# Reading a nanobody interface with an Acinetobacter DUF6984 protein

The target, a DUF6984 family protein from Acinetobacter: MRKLTEQEIYIINKLIGQSNLPVSLPEPLNDLYCEAVDDGGMGSIRVLYEDSNKDILLKAGDIQINYQDVDNTPVNITFLIDENFNFRELDVFKADFSPLCQPWDINNIISILPIKIILSL

The starting binder, a nanobody: EVQLVESGGGLVQAGGSLRLSCAASGFLFRRRVMYWYRQAPGKQRVVVASISRLGRKWYSNSVKGRFTISRDNAKNTVYLQMNSLKPEDTAVYYCARADFKYGPEPNHWGQGTQVTVSS

Folding the sequences together gives this model.
């Protein structure tokens, strides 16, 4: 496990700041621990709480970030919440499923848009 | 423990269709990226389609527009709808989950399902 990077904190604040959901996250974000999701290195992370276990039902959030990796591959970033609206994960999808080429560069964010479809995980 | 069971393969004429299924057990299926790979005779396994936890999809150029990957998290099942089949699609098809802890390839494989496309 590790702490969130400055870039990850920036991304989380952008998602939550534009969300219409009552998303809850402990403050300060600098004190939170996380771990990588085993998704092939696309950049997804799970925020660790006392009750971080394997069976909590997760739902997709209502905001996405479109990002372009340095290999020109599109990347989509959103967040996952639990049924009590606690922020649980940063969900990252790179279009070819390859690993991120480098740590996040916030200058590579293309757009931030709402999502109408909410999926359960 | 982790089990992946492919089905739905068979012999089909060129231009035909098949629907493959993969039943998964022993892990939190809804939390995993899933793949379809294929292995043609004498070749290495290659990924042909991928589906993210939220249902986003990717296809190799050789199958784009002809194959559709989908998932049903309630049934722990991933599907591959294969249309406009060609003889070069002849291969053993495997589903796999994201599992790259020890390397660039998945660690768990099923028996696969044979697809044979006659001209």
């Amino acid at each position: 496990m590790r702490k969130l990077t400055e870039q990850e904190i920036y991304i989380i604040n952008k998602l939550i700041g534009q969300s219409n959901l009552p998303v809850s996250l402990p403050e300060p974000l600098n004190d939170l621990y996380c771990e990588a999701v085993d998704d092939g290195g696309m950049g997804s992370i799970r925020v660790l709480y006392e009750d971080s276990n394997k069976d909590i039902l997760l739902k997709a959030g209502d905001i996405q970030i479109n990002y372009q990796d340095v290999d020109n591959t599109p990347v989509n970033i959103t967040f996952l919440i639990d049924e009590n609206f606690n922020f649980r994960e940063l969900d990252v999808f790179k279009a070819d499923f390859s690993p991120l080429c480098q740590p996040w560069d916030i200058n590579n964010i293309i757009s931030i848009l709402p999502i109408k479809i909410i999926l359960s995980l | 423990e982790v089990q992946l069971v492919e089905s739905g393969g068979g012999l089909v004429q060129a231009g035909g269709s098949l629907r493959l299924s993969c039943a998964a057990s022993g892990f939190l299926f809804r939390r995993r990226v899933m793949y379809w790979y294929r292995q043609a005779p004498g070749k290495q396994r290659v990924v042909v389609a991928s589906i993210s936890r939220l249902g986003r999809k990717w296809y190799s150029n050789s199958v784009k527009g002809r194959f559709t990957i989908s998932r049903d998290n309630a049934k722990n099942t991933v599907y591959l709808q294969m249309n406009s089949l060609k003889p070069e699609d002849t291969a053993v098809y495997y589903c796999a989950r994201a599992d790259f802890k020890y390397g660039p390839e998945p660690n768990h494989w099923g028996q696969g399902t044979q697809v044979t496309v006659s001209s």

The target site combines an acidic, glycine-containing loop from Val37 to Met42, a loop around Asp55, the strand carboxylates Glu89 and Asp91, and the aromatic rings of Phe93 and Phe97. Numbering is sequential along each chain and follows no antibody scheme.

All structures and binding effects here are computed, not measured. Each trial mutates the parent sequence, meaning the best binder so far, and is compared with it.

## CDR2 and its neighbors

Q: In the binder, Tyr35 grazes target Phe97, Trp58 lies against target Asp96 and Phe97, and Ala98 meets target Asp39. What happens with p.Tyr35Trp, p.Trp58His and p.Ala98His together?

A: Predicted binding is weaker, and the variant cannot be placed reliably. A smaller ring at 58 or crowding at the other positions could be responsible.

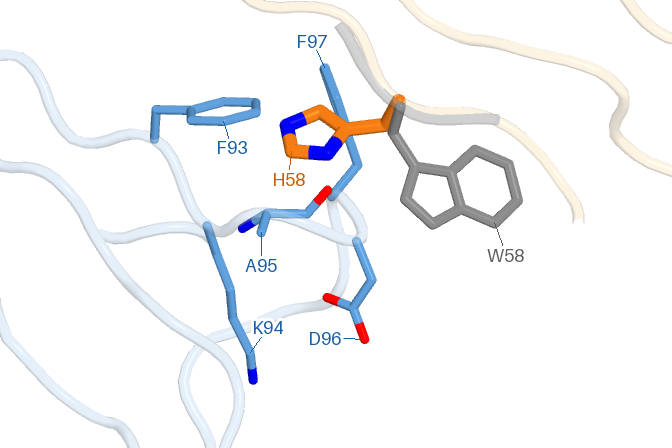
Binder p.Trp58His is overlaid on the parent pose near target Asp96 and Phe97, with the old side chain gray, the new one orange and target residues blue. Each close-up shows one of several predicted models, with close polar atoms joined by dashes; the description keeps to bonds found in a majority of the models.

Q: Binder Ile51 brushes target Phe97, binder Arg53 forms salt bridges with target Glu89 and Asp91, and binder Leu54 nestles among target residues including Leu80 and Leu121. How do p.Ile51Met, p.Arg53His and p.Leu54Ile fare?

A: Computed binding goes down, with no dependable pose. Histidine is shorter than arginine and mostly neutral, so lost charge pairing is plausible, though any of the mutations may contribute.

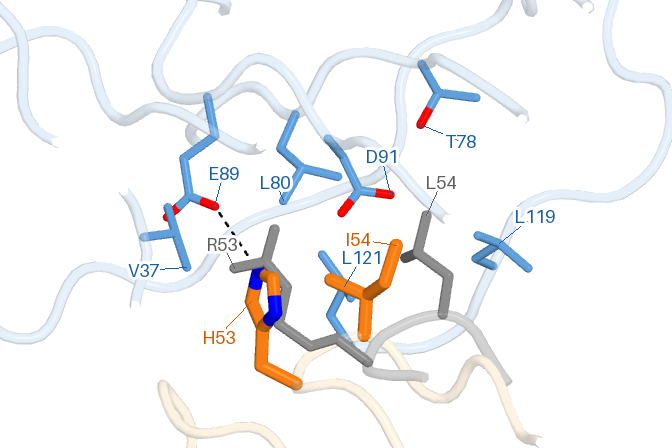
Binder p.Leu54Ile and p.Arg53His appear with target Leu80, Glu89 and Asp91.

Q: Besides its salt bridges, binder Arg53 touches target Leu121. What does p.Arg53Met do alone?

A: Predicted binding is much weaker, and the new contacts are uncertain. Methionine keeps a long, flexible chain without the charged tip, suggesting that nonpolar contact cannot replace pairing with the carboxylates.

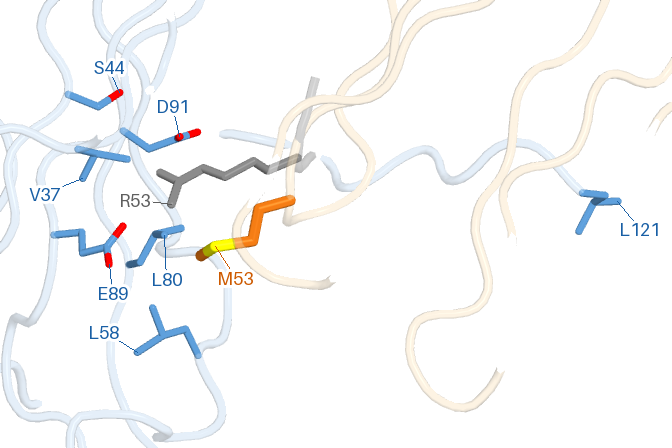
Binder p.Arg53Met is shown near target Glu89, Asp91 and Leu121.

Q: Binder Arg31 hydrogen-bonds to the backbone of target Ile56, close to the positive target Arg46. Binder Ile51 skims target Phe97, and binder Arg56 rests on target Phe93. What follows from p.Arg31Met, p.Ile51Trp and p.Arg56His?

A: The combination is computed to be unfavorable. No trustworthy pose emerges to explain it, but any relief of repulsion near target Arg46 is apparently outweighed.

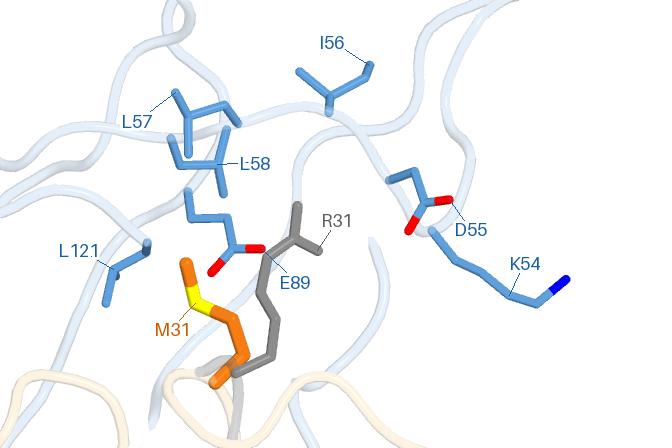
Binder p.Arg31Met is overlaid on the parent pose beside target Asp55, Ile56 and Leu58.

Q: What does p.Arg53Asp do where the binder's arginine pairs with target Glu89 and Asp91?

A: Computed binding goes down sharply, leaving the pose unresolved. Aspartate would bring negative charge toward an acidic patch. Since neutral methionine also fares badly, losing the arginine may be enough to explain the drop.

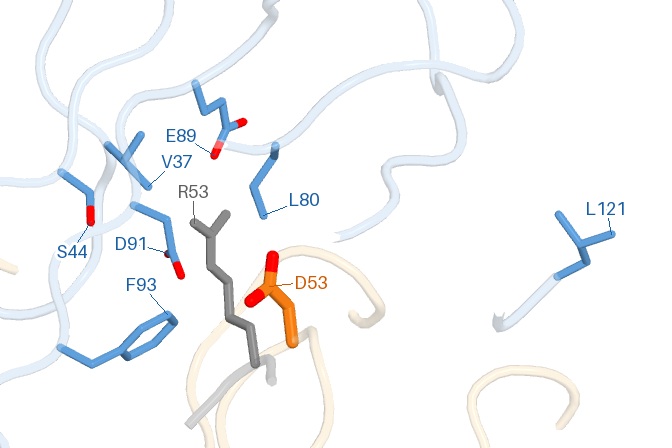
Binder p.Arg53Asp is drawn with target Glu89 and Asp91.

Q: Binder Arg30 hydrogen-bonds to the backbone of target Leu121. Binder Tyr35 lightly contacts target Phe97, which binder Trp58 covers along with target Asp96. What is the effect of p.Arg30Gln, p.Tyr35Leu and p.Trp58Tyr?

A: Predicted binding is far weaker, and no reliable arrangement appears. Less aromatic surface around target Phe97 may matter, as may the shorter, neutral side chain at binder position 30.

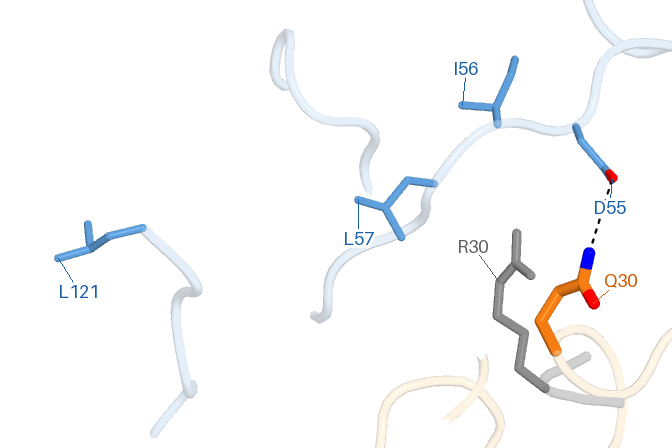
Binder p.Arg30Gln appears near target Asp55 and Leu121.

## CDR3 and the surrounding contacts

Q: Binder Tyr102, in CDR3, has no persistent contact with the target. What happens with p.Tyr102Gly?

A: Predicted binding is stronger, and this variant becomes the parent sequence. Gly102 makes no lasting contact either, so contacts do not explain the gain. Glycine might let the loop adopt a more suitable shape.

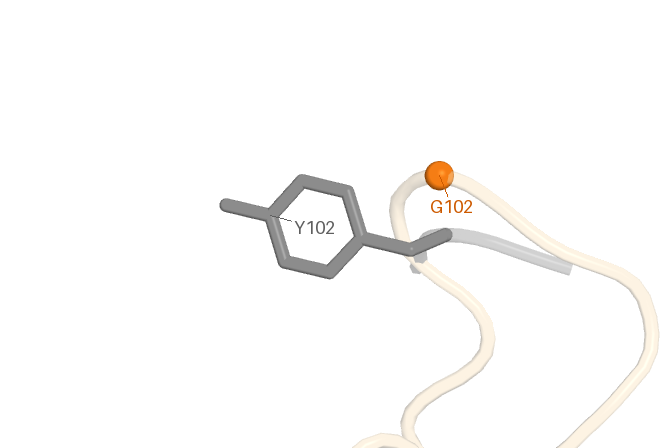
Binder p.Tyr102Gly is shown with no target residue close enough to draw.

Q: Binder Arg30 now also forms a salt bridge with target Asp55, and binder Arg56 adds hydrogen bonds to target Gln64 and Asn76. Binder Trp58 still covers target Asp96 and Phe97. How do p.Arg30Ser, p.Arg56Ile and p.Trp58Ile fare?

A: They are computed to be strongly unfavorable, with no credible pose. The set removes long, charged hydrogen-bond donors and a broad ring at once, so the cost cannot be assigned to one position.

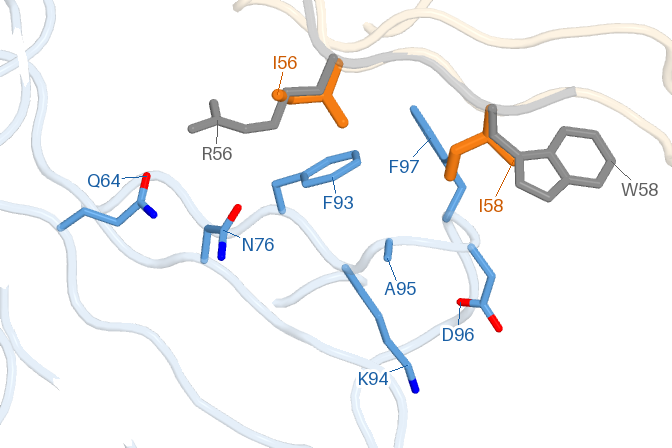
Binder p.Arg56Ile and p.Trp58Ile are overlaid on the parent pose near target Gln64, Asn76, Phe93 and Phe97.

Q: Binder Arg31 bonds to the backbone of target Ile56, binder Arg56 reaches target Gln64, Asn76 and Phe93, and binder Phe100 leans on target Gly40. What comes of p.Arg31Tyr, p.Arg56His and p.Phe100Arg?

A: Computed binding goes down. Binder Tyr31 keeps the backbone bond and adds a hydrogen bond to target Asp55. Binder Arg100 pairs with target Asp38 and bonds backbone to backbone with target Gly41. Binder His56 retains only the contact with target Phe93, and its missing hydrogen bonds may help to outweigh these gains.

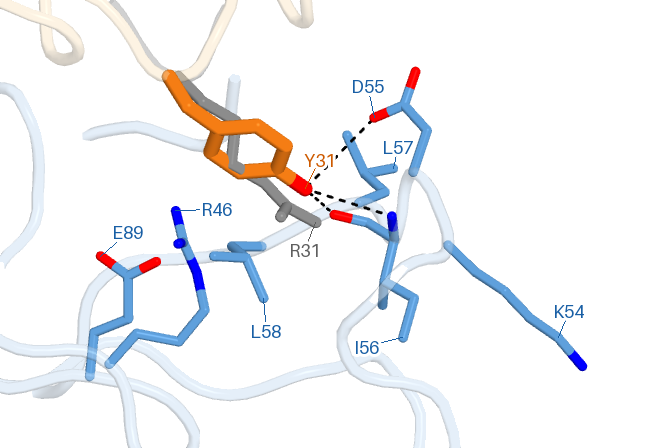
Binder p.Arg31Tyr is drawn with target Arg46, Asp55, Ile56 and Leu58.

Q: What does p.Phe100Thr do alone, replacing the binder ring that lies against target Gly40?

A: Computed binding goes up, and the mutation joins the parent sequence. Binder Thr100 fits against target Ala36 and Asp38, with backbone hydrogen bonds involving target Asp38 and Gly41. Binder Arg32 gains a salt bridge to target Asp38, and the like-charged binder Asp99 is no longer close to that carboxylate. Similar shifts accompany Arg100 in the previous trial, so removing the ring may be what lets the loops settle together.

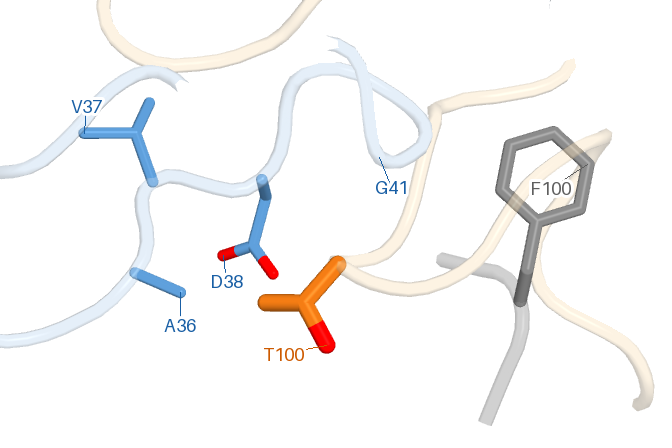
Binder p.Phe100Thr appears by target Ala36, Asp38 and Gly41, with the old binder overlaid on the new pose.

## CDR1 and the surface around target Phe97

Q: Binder Val33 touches both Asp39 and Phe97 of the target. What is the effect of one more carbon, with p.Val33Ile?

A: Predicted binding is weaker. Ile33 keeps both partners, but binder Ala98 loses its contact with target Asp39, binder Asp99 loses its backbone bond to that residue, and binder Thr100 leaves target Ala36. The added bulk probably nudges CDR3 away from the acidic loop.

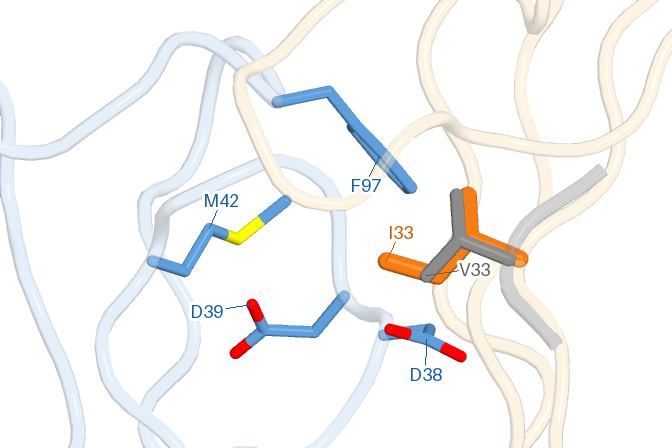
Binder p.Val33Ile is shown with target Asp39 and Phe97.

Q: Binder Arg30 pairs with target Asp55, binder Arg31 now bonds to the backbone of target Ser52 and Lys54, and binder Thr100 meets target Ala36, Asp38 and Gly41. What happens with p.Arg30Leu, p.Arg31Gly and p.Thr100Val?

A: Computed binding goes down steeply, and the pose is uncertain. Valine resembles threonine in shape, which makes the loss of the CDR1 arginines a tempting explanation, but the trial does not separate the mutations.

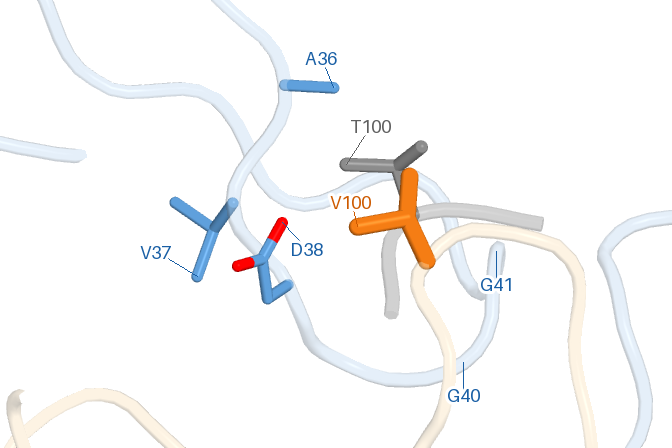
Binder p.Thr100Val appears beside target Ala36, Asp38 and Gly41.

Q: Binder Ser50, at the start of CDR2, sits against target Phe97. How does the more hydrophobic p.Ser50Val fare?

A: Predicted binding is much weaker. Val50 still touches the ring, but binder Ser52 loses target Phe93. Binder Asp99 loses its backbone bond to target Asp39 and again lies near the negative target Asp38. There seems to be too little room for a branched side chain, even beside an aromatic partner.

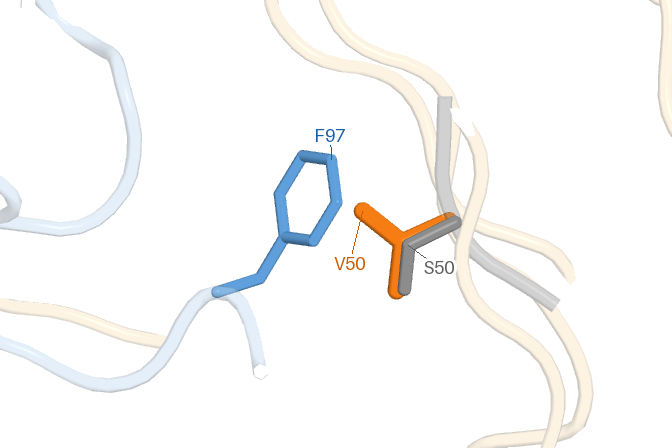
Binder p.Ser50Val is drawn with target Phe97.

Q: Leucine branches farther from the backbone than valine. What does p.Val33Leu do where binder Val33 meets target Asp39 and Phe97?

A: The mutation is computed to be unfavorable. Leu33 keeps those partners, and contacts with target Leu121 and Asp91 are added elsewhere, yet the same CDR3 contacts disappear as with isoleucine. This points to size more than branching.

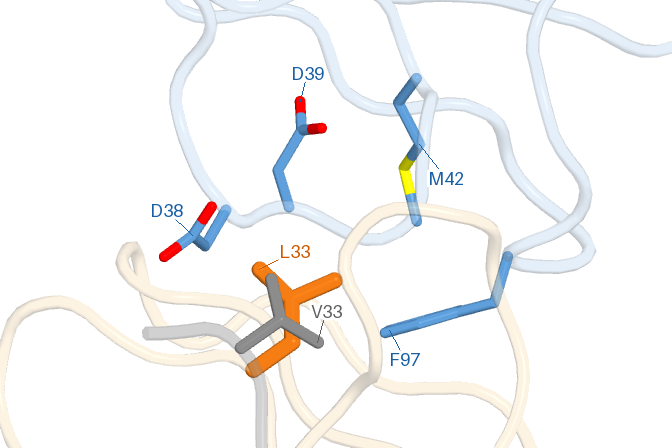
Binder p.Val33Leu is shown near target Asp39 and Phe97.

## Polar side chains across the CDRs

Q: Binder Arg31 lies against the like-charged target Arg46 while bonding to the backbone of target Ser52 and Lys54. What follows from p.Arg31Asn?

A: Computed binding goes down. Asn31 only brushes target Val37 and Asp38. Arginine's reach and hydrogen bonds appear to be worth more than the repulsion costs.

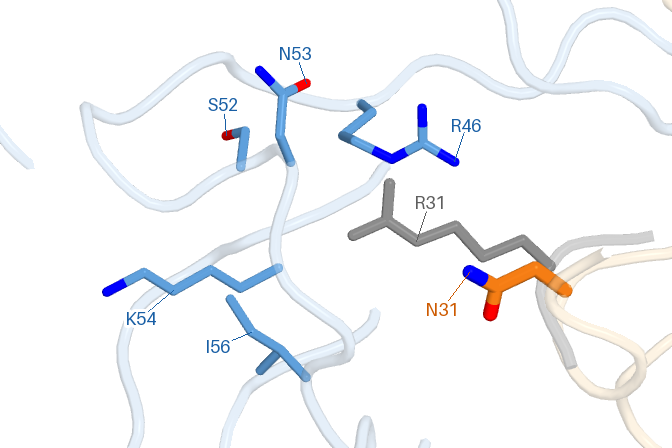
Binder p.Arg31Asn appears with target Arg46, Ser52 and Lys54.

Q: Binder Arg32 forms a salt bridge with target Asp38, binder Lys57 grazes target Phe97, and binder Asp99 bonds backbone to backbone with target Asp39 and Gly40. How do p.Arg32Tyr, p.Lys57Thr and p.Asp99Thr fare?

A: Predicted binding is stronger, and all three enter the parent sequence. Binder Tyr32 rests on target Asp38 without a salt bridge, binder Thr57 remains marginal, and binder Thr99 keeps the bond to target Gly40. The contacts alone do not explain the gain. Removing negative charge beside the acidic loop may help, but no mutation is isolated.

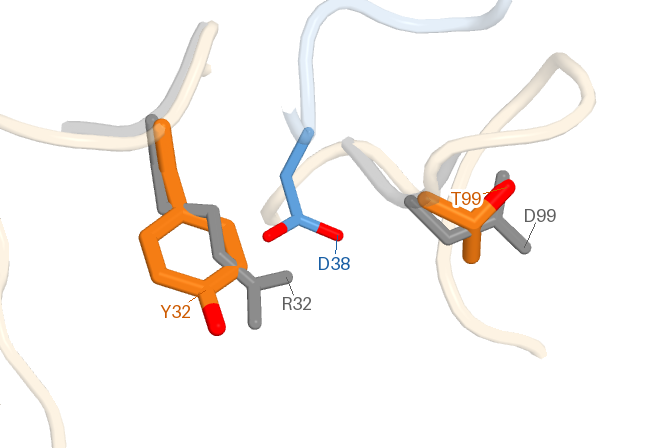
Binder p.Asp99Thr and p.Arg32Tyr are drawn with target Asp38.

Q: Binder Ser52 touches target Phe93 and Phe97. What happens when p.Ser52Gly removes its side chain?

A: Predicted binding is about the same, and the parent sequence keeps serine. Gly52 only skims target Phe97, suggesting that serine's contacts contribute little on balance.

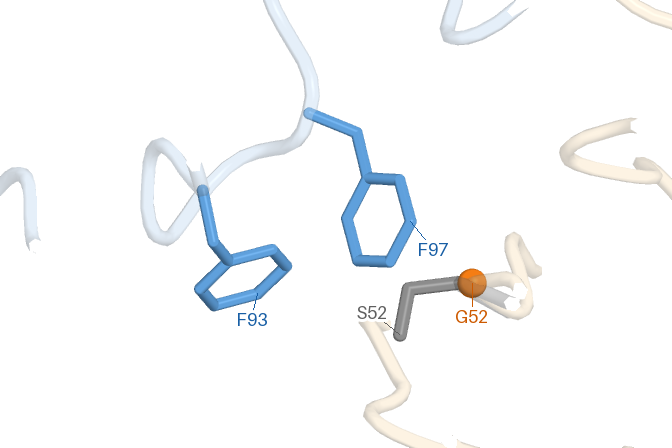
Binder p.Ser52Gly is shown beside target Phe93 and Phe97.

## The whole interface

The best design of the series: EVQLVESGGGLVQAGGSLRLSCAASGFLFRRYVMYWYRQAPGKQRVVVASISRLGRTWYSNSVKGRFTISRDNAKNTVYLQMNSLKPEDTAVYYCARATTKGGPEPNHWGQGTQVTVSS

It carries p.Arg32Tyr, p.Lys57Thr, p.Asp99Thr, p.Phe100Thr and p.Tyr102Gly. Its predicted binding is far stronger than that of the starting binder, and its interface is modelled with confidence.

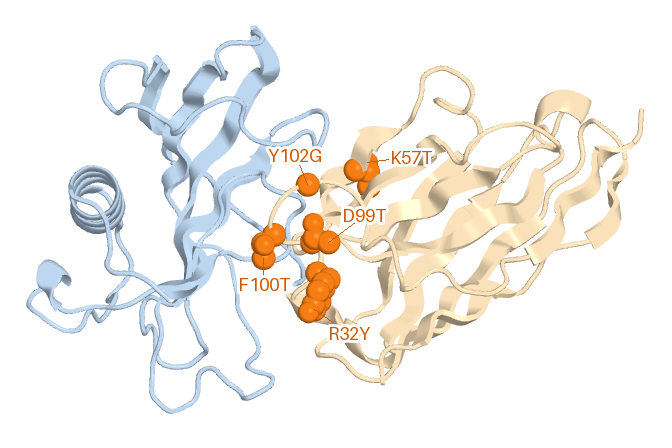
The final complex shows the target in pale blue and the binder in pale orange, with side chains that differ from the start as orange spheres.

The predictions favor arginine at binder position 53, facing target Glu89 and Asp91, and at 31, reaching the backbone of target Ser52 and Lys54. They also support keeping binder Arg30 by target Asp55, binder Leu54 by target Leu80, and binder Arg56 and Trp58 on the target's phenylalanines, although these are varied only in combinations.

Along the target's acidic loop, the predictions favor a close backbone fit, with threonine in place of phenylalanine at binder position 100 and glycine farther along at 102. Binder Tyr32, Thr57 and Thr99 are favored as a set. Around target Phe97, compact binder side chains do best: Val33, Ser50, and serine or glycine at 52. The changes to avoid, by these predictions, are added bulk at binder positions 33 and 50, loss of the positive charge at 53, and shortening Arg31 merely because a like charge is nearby.